# Swaps in a nanobody against a Tistrella DUF4164 protein

The target is the DUF4164 domain-containing protein from Tistrella.

Target sequence: MDTSSSHDQIAKKLQDVGAMLEMQARKLHDDGNEGGALSRDQQELHDAYRALKTRLEDGVRDLAAFDREVDRLEERVTAWMGQVETRPASRPSRS

Starting nanobody, numbered sequentially: QVQLQESGGGLVQPGGSLRLSCAASGFTFSDYVMYWVRQAPEKGLEWVSTILSSNGRTYYKDSVKGRFTVSRDNAKNTLYLQMNSLKPEDAAQYYCARNSDDDPSTFYRGQGTQVTVSS

Folding the sequences together gives this model.
Amino acid sequence: MDTSSSHDQIAKKLQDVGAMLEMQARKLHDDGNEGGALSRDQQELHDAYRALKTRLEDGVRDLAAFDREVDRLEERVTAWMGQVETRPASRPSRS
Amino acid sequence: QVQLQESGGGLVQPGGSLRLSCAASGFTFSDYVMYWVRQAPEKGLEWVSTILSSNGRTYYKDSVKGRFTVSRDNAKNTLYLQMNSLKPEDAAQYYCARNSDDDPSTFYRGQGTQVTVSS
């Protein structure tokens, strides 16, 4: 099996997860829903993302196990995205 | 230059269906996560759906799950949203979106396409 190709596929998936986190962060800021449990959840997800990104950059011994960790983070991010949509906005921000 | 152009909106009755399209150009479409978002009058932007670039997995806001289907055709650089069983609360301006390259605080979107649901 071409581990270089598998590494690139996993890296692309992790990049997708990062993109989703960034997209929702902008929505929360624009809606004024800062602080509280969702903000704490966002920080935990970003920390998890950064940790996986660093491990991938440093080299991963077991790509299959790492891929499953990325899948789990993807699921957590999408579940969090659903929770954000059910909270009322406190007020729009303006610059 | 990144360009996104939405189309396919219109007026439908409750329970009706619409298929939105988003034509993409100016970037390698197959490399990017794509989103559908919507904005009702006097409301903020609301996330509707996501489709990943890596494996094509799809995700939906709970209120549209089972009624909306996002898909992509990478050969045609086109994103789709099939909307079935439309409800008055689905009425909004719909946009396709892509994360920004140069400013992580922004995203690209097109002009949008209007979906109106009324009897």

Every structure and binding outcome here comes from computation rather than experiment.

## R57→I, N99→V and F107→Y

Problem: Binder R57 forms salt bridges with target D71 and E74, N99 hydrogen-bonds to the backbone of target A19, and F107 rests on target M23. How do R57→I, N99→V and F107→Y change predicted affinity?

Solution: They lower it sharply, so the starting design remains the reference. The mutant cannot be placed reliably. Losing the charge and the amide may contribute, but the swaps cannot be separated.

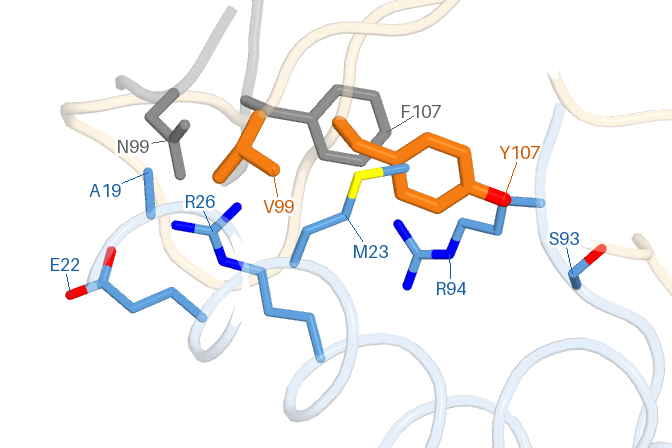
N99→V and F107→Y near target A19, M23 and R26, with old side chains gray, new ones orange and target residues blue. Dashes in these pictures mark polar contacts in a single prediction; the text follows the consensus of the predictions, so the two can differ.

## R57→K, N99→P and D102→E

Problem: Binder R57 pairs with target D71 and E74, N99 bonds to target A19, and D102 has no steady partner. With R57→K, N99→P and D102→E, is the mutant predicted to bind less well than the reference?

Solution: Yes, less well. The binder shifts, lysine pairs only with target E74, and proline touches target A19 without bonding. These lost polar links may explain the decline.

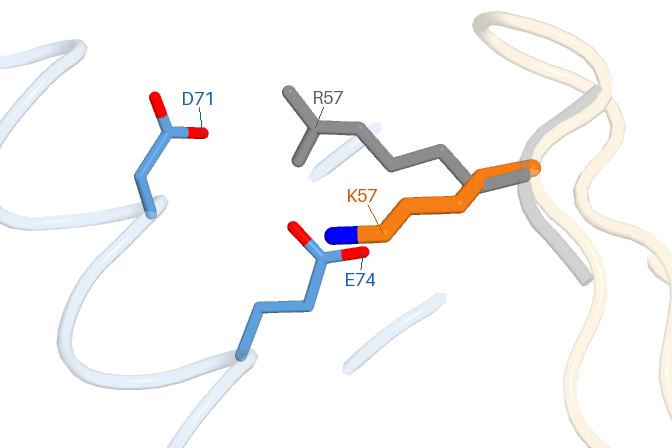
R57→K beside target D71 and E74.

## A97→W

Problem: A97, in the binder's CDR3, grazes target M23. Suppose A97→W is introduced. What happens to binding?

Solution: It probably weakens greatly. No convincing binding arrangement emerges, which suggests too little room for tryptophan.

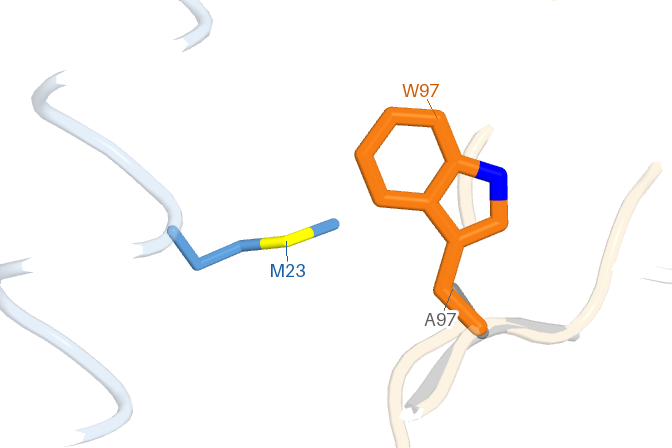
A97→W near target M23, with the mutant laid onto the earlier pose.

## F107→P

Problem: Binder F107, in CDR3, lies against target M23. Is the F107→P mutant expected to be a poorer binder than the reference?

Solution: Yes, far poorer, and its position on the target is uncertain. Proline removes the aromatic ring and constrains the backbone, and either could matter.

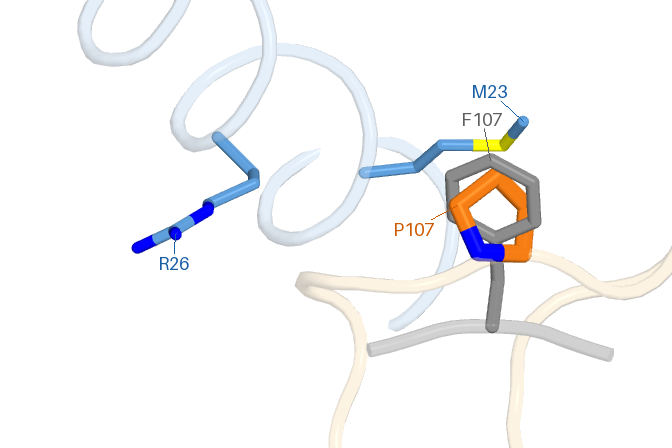
F107→P near target M23 and R26.

## Y59→S and S105→Y

Problem: Binder Y59, in CDR2, bonds to target E74 and leans on target T78, while S105, in CDR3, brushes target R26. How do Y59→S and S105→Y change affinity?

Solution: They probably raise it, and this mutant becomes the reference. Serine hardly reaches target T78, while the new tyrosine sits against target H29. That contact may outweigh those lost, though neither swap is isolated here.

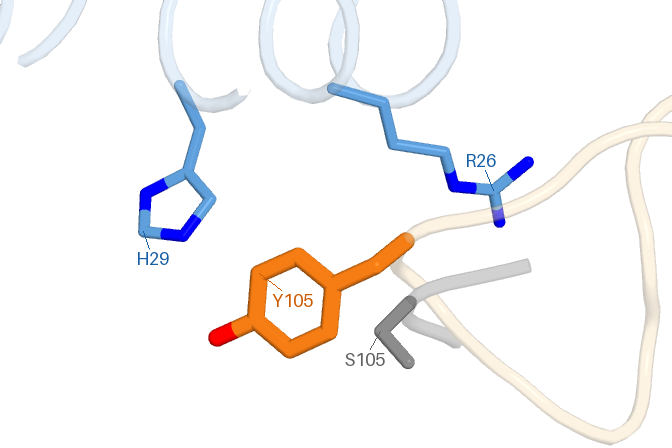
S105→Y beside target R26 and H29.

## N99→L and T106→Y

Problem: In CDR3, binder N99 bonds to target A19, and T106 now lacks a steady contact. With N99→L and T106→Y, is the mutant predicted to bind less well?

Solution: Yes, much less well. In a shifted pose, leucine meets target A19, E22, M23 and R26, and the backbone of binder Y106 bonds to target R26. Wider packing may be a poor substitute for asparagine's hydrogen bond.

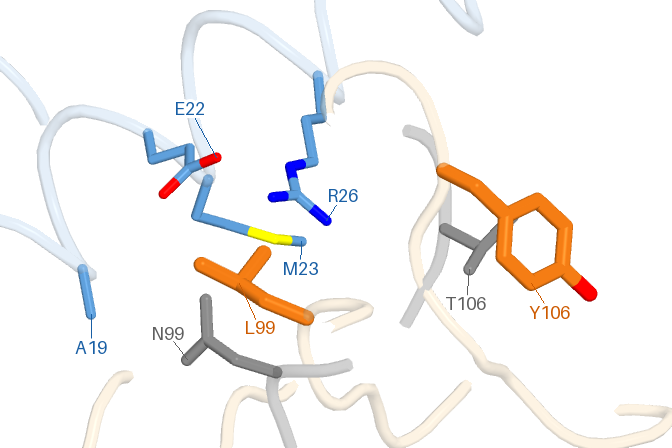
N99→L and T106→Y among target A19, E22, M23 and R26.

## L52→K

Problem: Binder L52, in CDR2, presses against target D16. Suppose L52→K is introduced. What happens to binding?

Solution: It probably weakens severely, and no dependable pose is found. Although lysine could in principle pair with aspartate, this spot seems to suit leucine's compact, nonpolar shape.

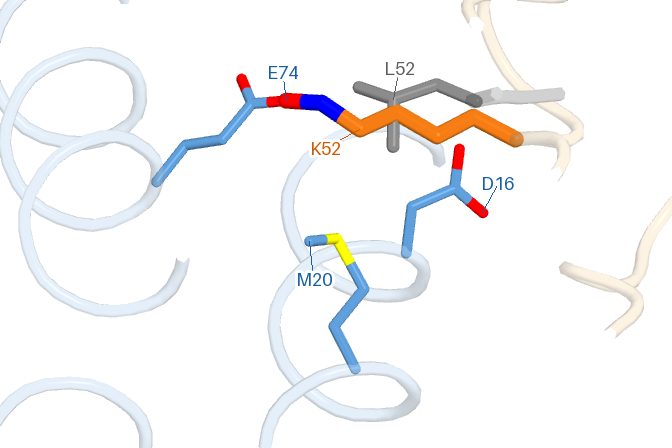
L52→K near target D16, M20 and E74.

## P104→Q

Problem: Binder P104, in CDR3, now rests on target E22. Is the P104→Q mutant expected to be a poorer binder?

Solution: No, roughly an equivalent one, and the reference stays. Glutamine skims target R26. Binder D102 gains a salt bridge with target R94, while binder E46 nears the like-charged target E85, so gains and costs may cancel.

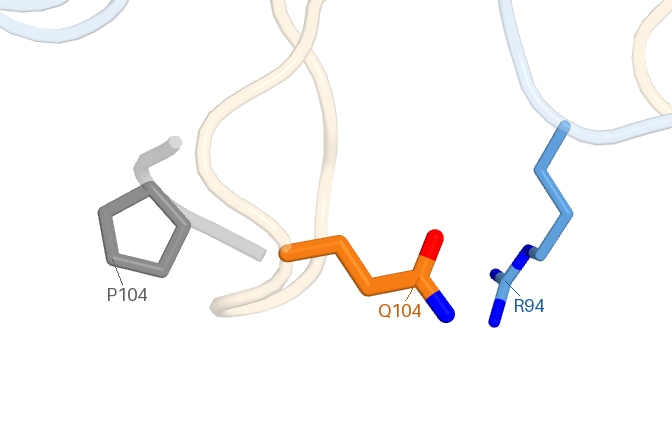
P104→Q with target R94, the old binder laid onto the new pose.

## P104→F

Problem: Binder P104 still lies on target E22. How does P104→F change affinity?

Solution: It probably raises it, making this mutant the reference. Phenylalanine only grazes target K27 and A89, so its own contacts explain little. The benefit may come from the shifted pose, in which binder Y105 and F107 meet the target's A89–R91 stretch.

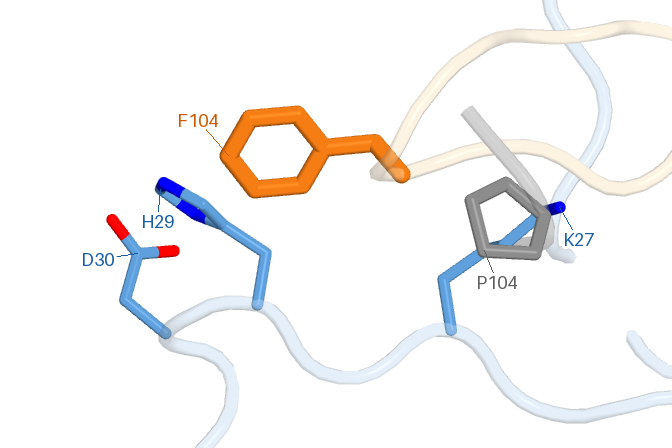
P104→F near target K27, H29 and D30, the old binder laid onto the new pose.

## Y105→S and F107→Y

Problem: Binder Y105 lies along target A89–R91, while F107 touches target M23 and S90 and shares a backbone hydrogen bond with target R91. With Y105→S and F107→Y, is the mutant predicted to bind less well?

Solution: Yes, less well. The binder moves, serine brushes target R26, and tyrosine keeps only target M23. Releasing the target's A89–R91 stretch is a plausible cause.

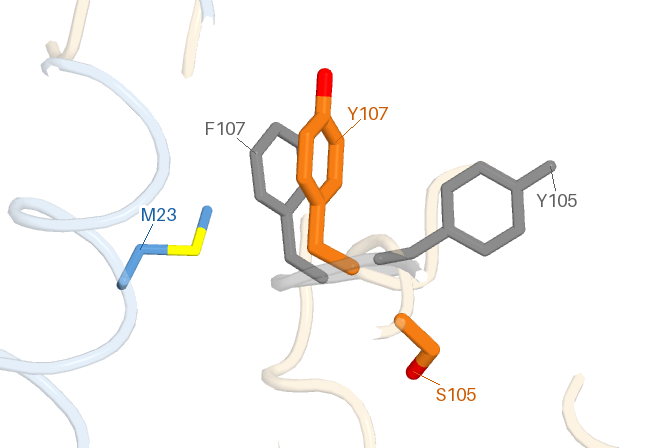
F107→Y and Y105→S with target M23, the old binder laid onto the new pose.

## A97→V and F107→Y

Problem: Binder A97 just reaches target M23, and F107 contacts target M23, S90 and R91. Suppose A97→V and F107→Y are introduced. What happens to binding?

Solution: It probably weakens. Both new side chains settle on target M23 in an altered pose, but position 107 loses target S90 and R91, perhaps because the added hydroxyl fits poorly.

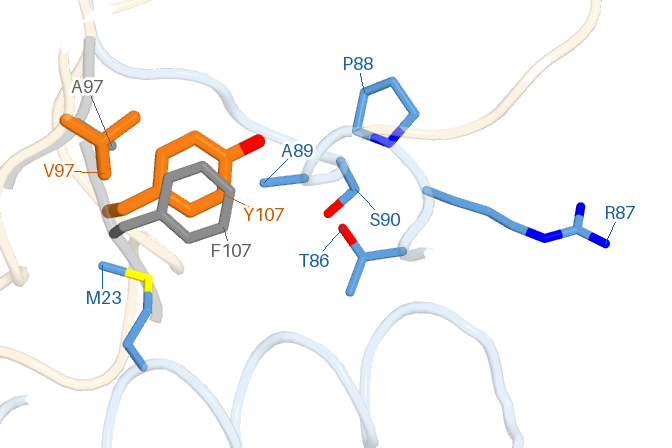
F107→Y and A97→V near target M23 and T86–S90.

## A97→V, Y105→S and F107→Y

Problem: Binder A97 grazes target M23, Y105 covers target A89–R91, and F107 reaches both patches. Are A97→V, Y105→S and F107→Y together expected to give a poorer binder?

Solution: Yes, a far poorer one. After a shift, valine scarcely meets target M23, and the other two only skim target R26. Much of CDR3's grip appears lost.

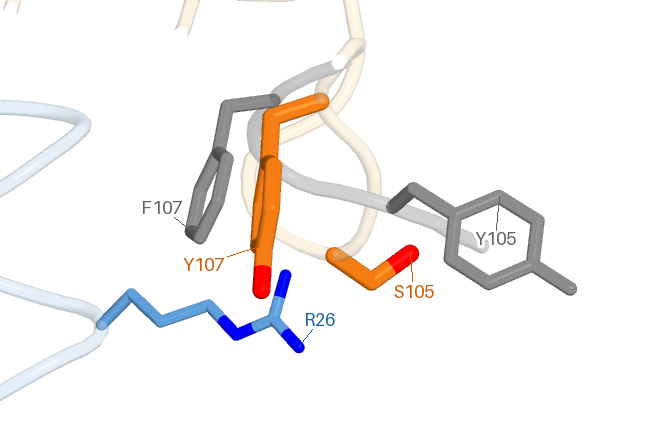
F107→Y and Y105→S with target R26, the old binder laid onto the new pose.

## Y105→S

Problem: Binder Y105 lies along target A89–R91. How does Y105→S alone change affinity?

Solution: It probably lowers it. The pose changes, serine's backbone bonds to target R26, and binder K61 loses its bond to the backbone of target G82. The ring seems to help hold this reference in place.

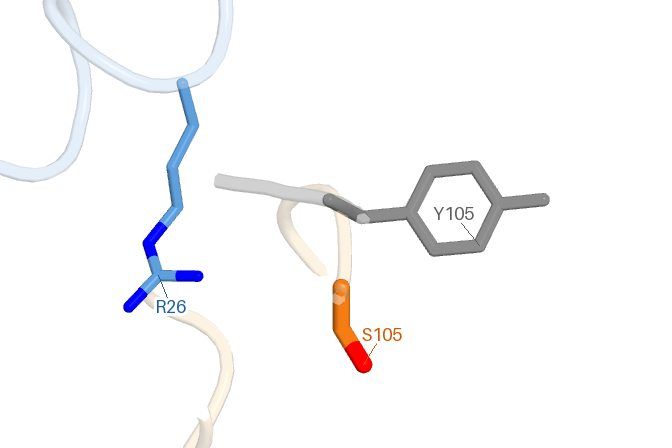
Y105→S beside target R26, the old binder laid onto the new pose.

## D31→E and N99→D

Problem: The backbone of binder D31, in CDR1, bonds to target K12, and N99 bonds to target A19. With D31→E and N99→D, is the mutant predicted to bind less well?

Solution: Yes, much less well. Binder E31 keeps its bond, but the pose shifts and D99 forms a salt bridge with target K27. Charged aspartate cannot donate a hydrogen bond to the carbonyl of target A19, which may be the greater loss.

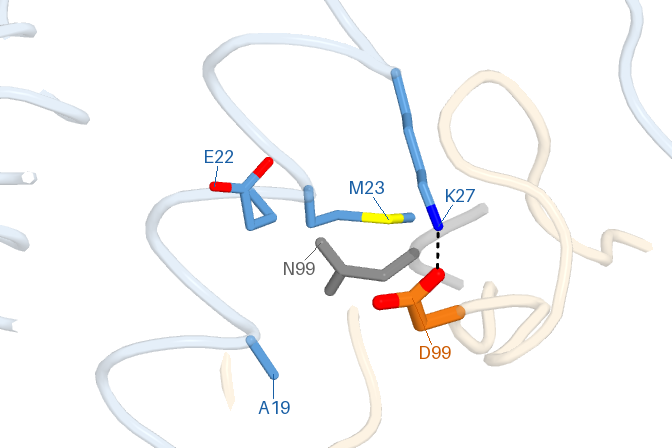
N99→D among target A19, E22, M23 and K27.

## T50→F, S54→N and N99→F

Problem: Binder T50 touches target M20, S54 bonds to target D16 beside K12 and K13, and binder N99 bonds to target A19. Suppose T50→F, S54→N and N99→F are introduced. What happens to binding?

Solution: It probably weakens greatly, and the mutant has no clear placement. All three side chains grow, so crowding against the helix is plausible, though no single swap can be blamed.

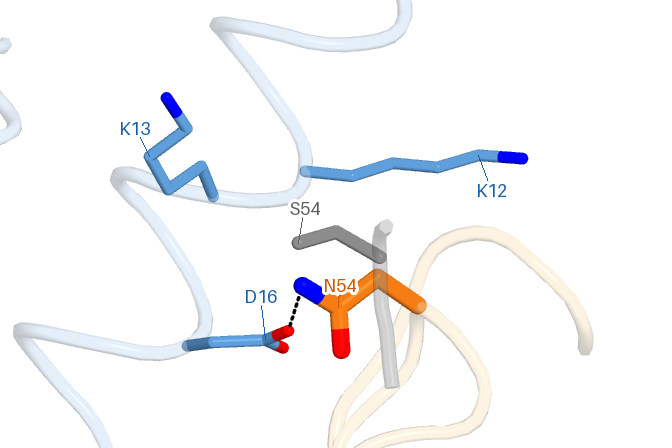
S54→N near target K12, K13 and D16.

## F107→Q

Problem: Binder F107 contacts target M23, S90 and R91. Is the F107→Q mutant expected to be a poorer binder?

Solution: Yes, far poorer. The binder shifts and glutamine hardly reaches target M23. A flexible amide apparently cannot replace a nonpolar ring against methionine.

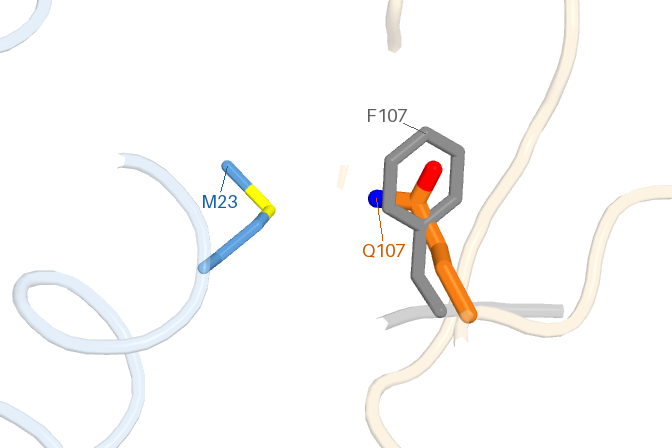
F107→Q with target M23, the old binder laid onto the new pose.

## S59→H, A97→V and Y105→S

Problem: Binder S59 rests on target T78, A97 grazes target M23, and Y105 covers target A89–R91. How do S59→H, A97→V and Y105→S change affinity?

Solution: They probably raise it, and this mutant becomes the reference. In a new pose, histidine bonds to target E74 and touches target T78, while valine only skims target M23. Binder D103 and the S105 backbone engage target R26, and binder T106 bonds to target D30. Since Y105→S alone is unfavorable, histidine is a plausible contributor, but the gain belongs to the combination.

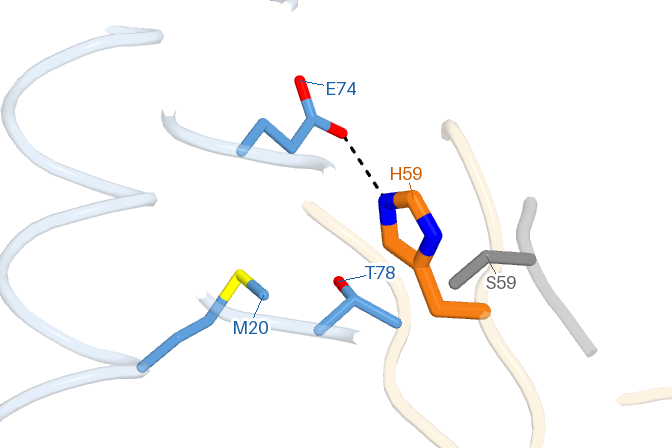
S59→H near target M20, E74 and T78.

## L52→K and H59→Y

Problem: Binder L52 presses on target D16, and H59 engages target E74 and T78. With L52→K and H59→Y, is the mutant predicted to bind less well?

Solution: Yes, much less well, with no trustworthy pose. Lysine is the likelier cause, given its earlier effect alone, while tyrosine's share is unknown.

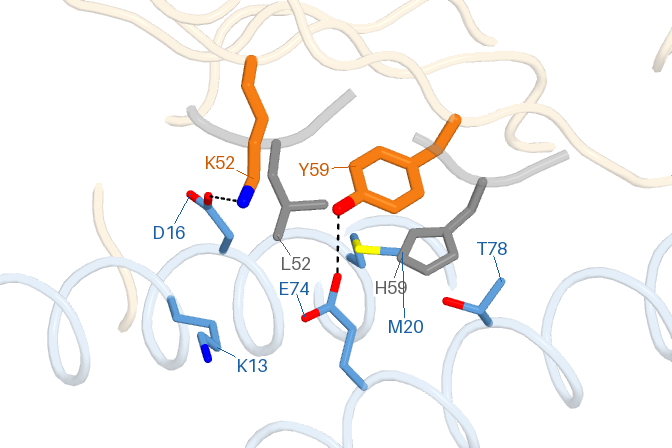
H59→Y and L52→K near target D16, M20, E74 and T78.

## What the predictions favor

The best design carries Y59→H, A97→V and P104→F, and is predicted to bind far better than the start.

Final sequence: QVQLQESGGGLVQPGGSLRLSCAASGFTFSDYVMYWVRQAPEKGLEWVSTILSSNGRTHYKDSVKGRFTVSRDNAKNTLYLQMNSLKPEDAAQYYCVRNSDDDFSTFYRGQGTQVTVSS

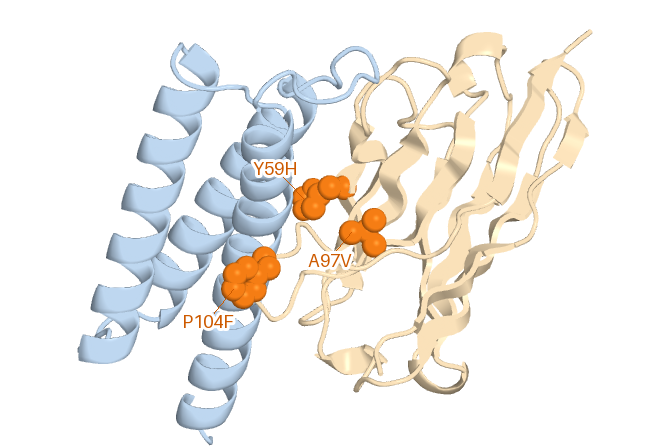
The final complex, with the target pale blue, the binder pale orange and side chains that differ from the start as orange spheres.

Along the target's K12–D30 helix, the predictions favor leucine at binder position 52 and asparagine at 99, which bonds to the backbone of target A19, although 99 is only ever changed alongside other positions. They also favor phenylalanine at 107 against target M23. The best design keeps small hydroxyl side chains at 53 and 54 for target D16, and binder Y35, W47 and T50 against the target's methionines.

On the target's acidic D71–E74 patch, the favored design places arginine at 57 and histidine at 59. In CDR3, phenylalanine helps at 104, while the choice at 105 depends on context: tyrosine suits the pose that reaches target A89–R91, and serine works alongside binder H59 and V97.

The predictions argue against lysine at 52, tryptophan at 97, and proline or glutamine at 107, and less directly against tyrosine at 107 or replacing N99. Extra packing or a new salt bridge need not repay the loss of a well-placed hydrogen bond.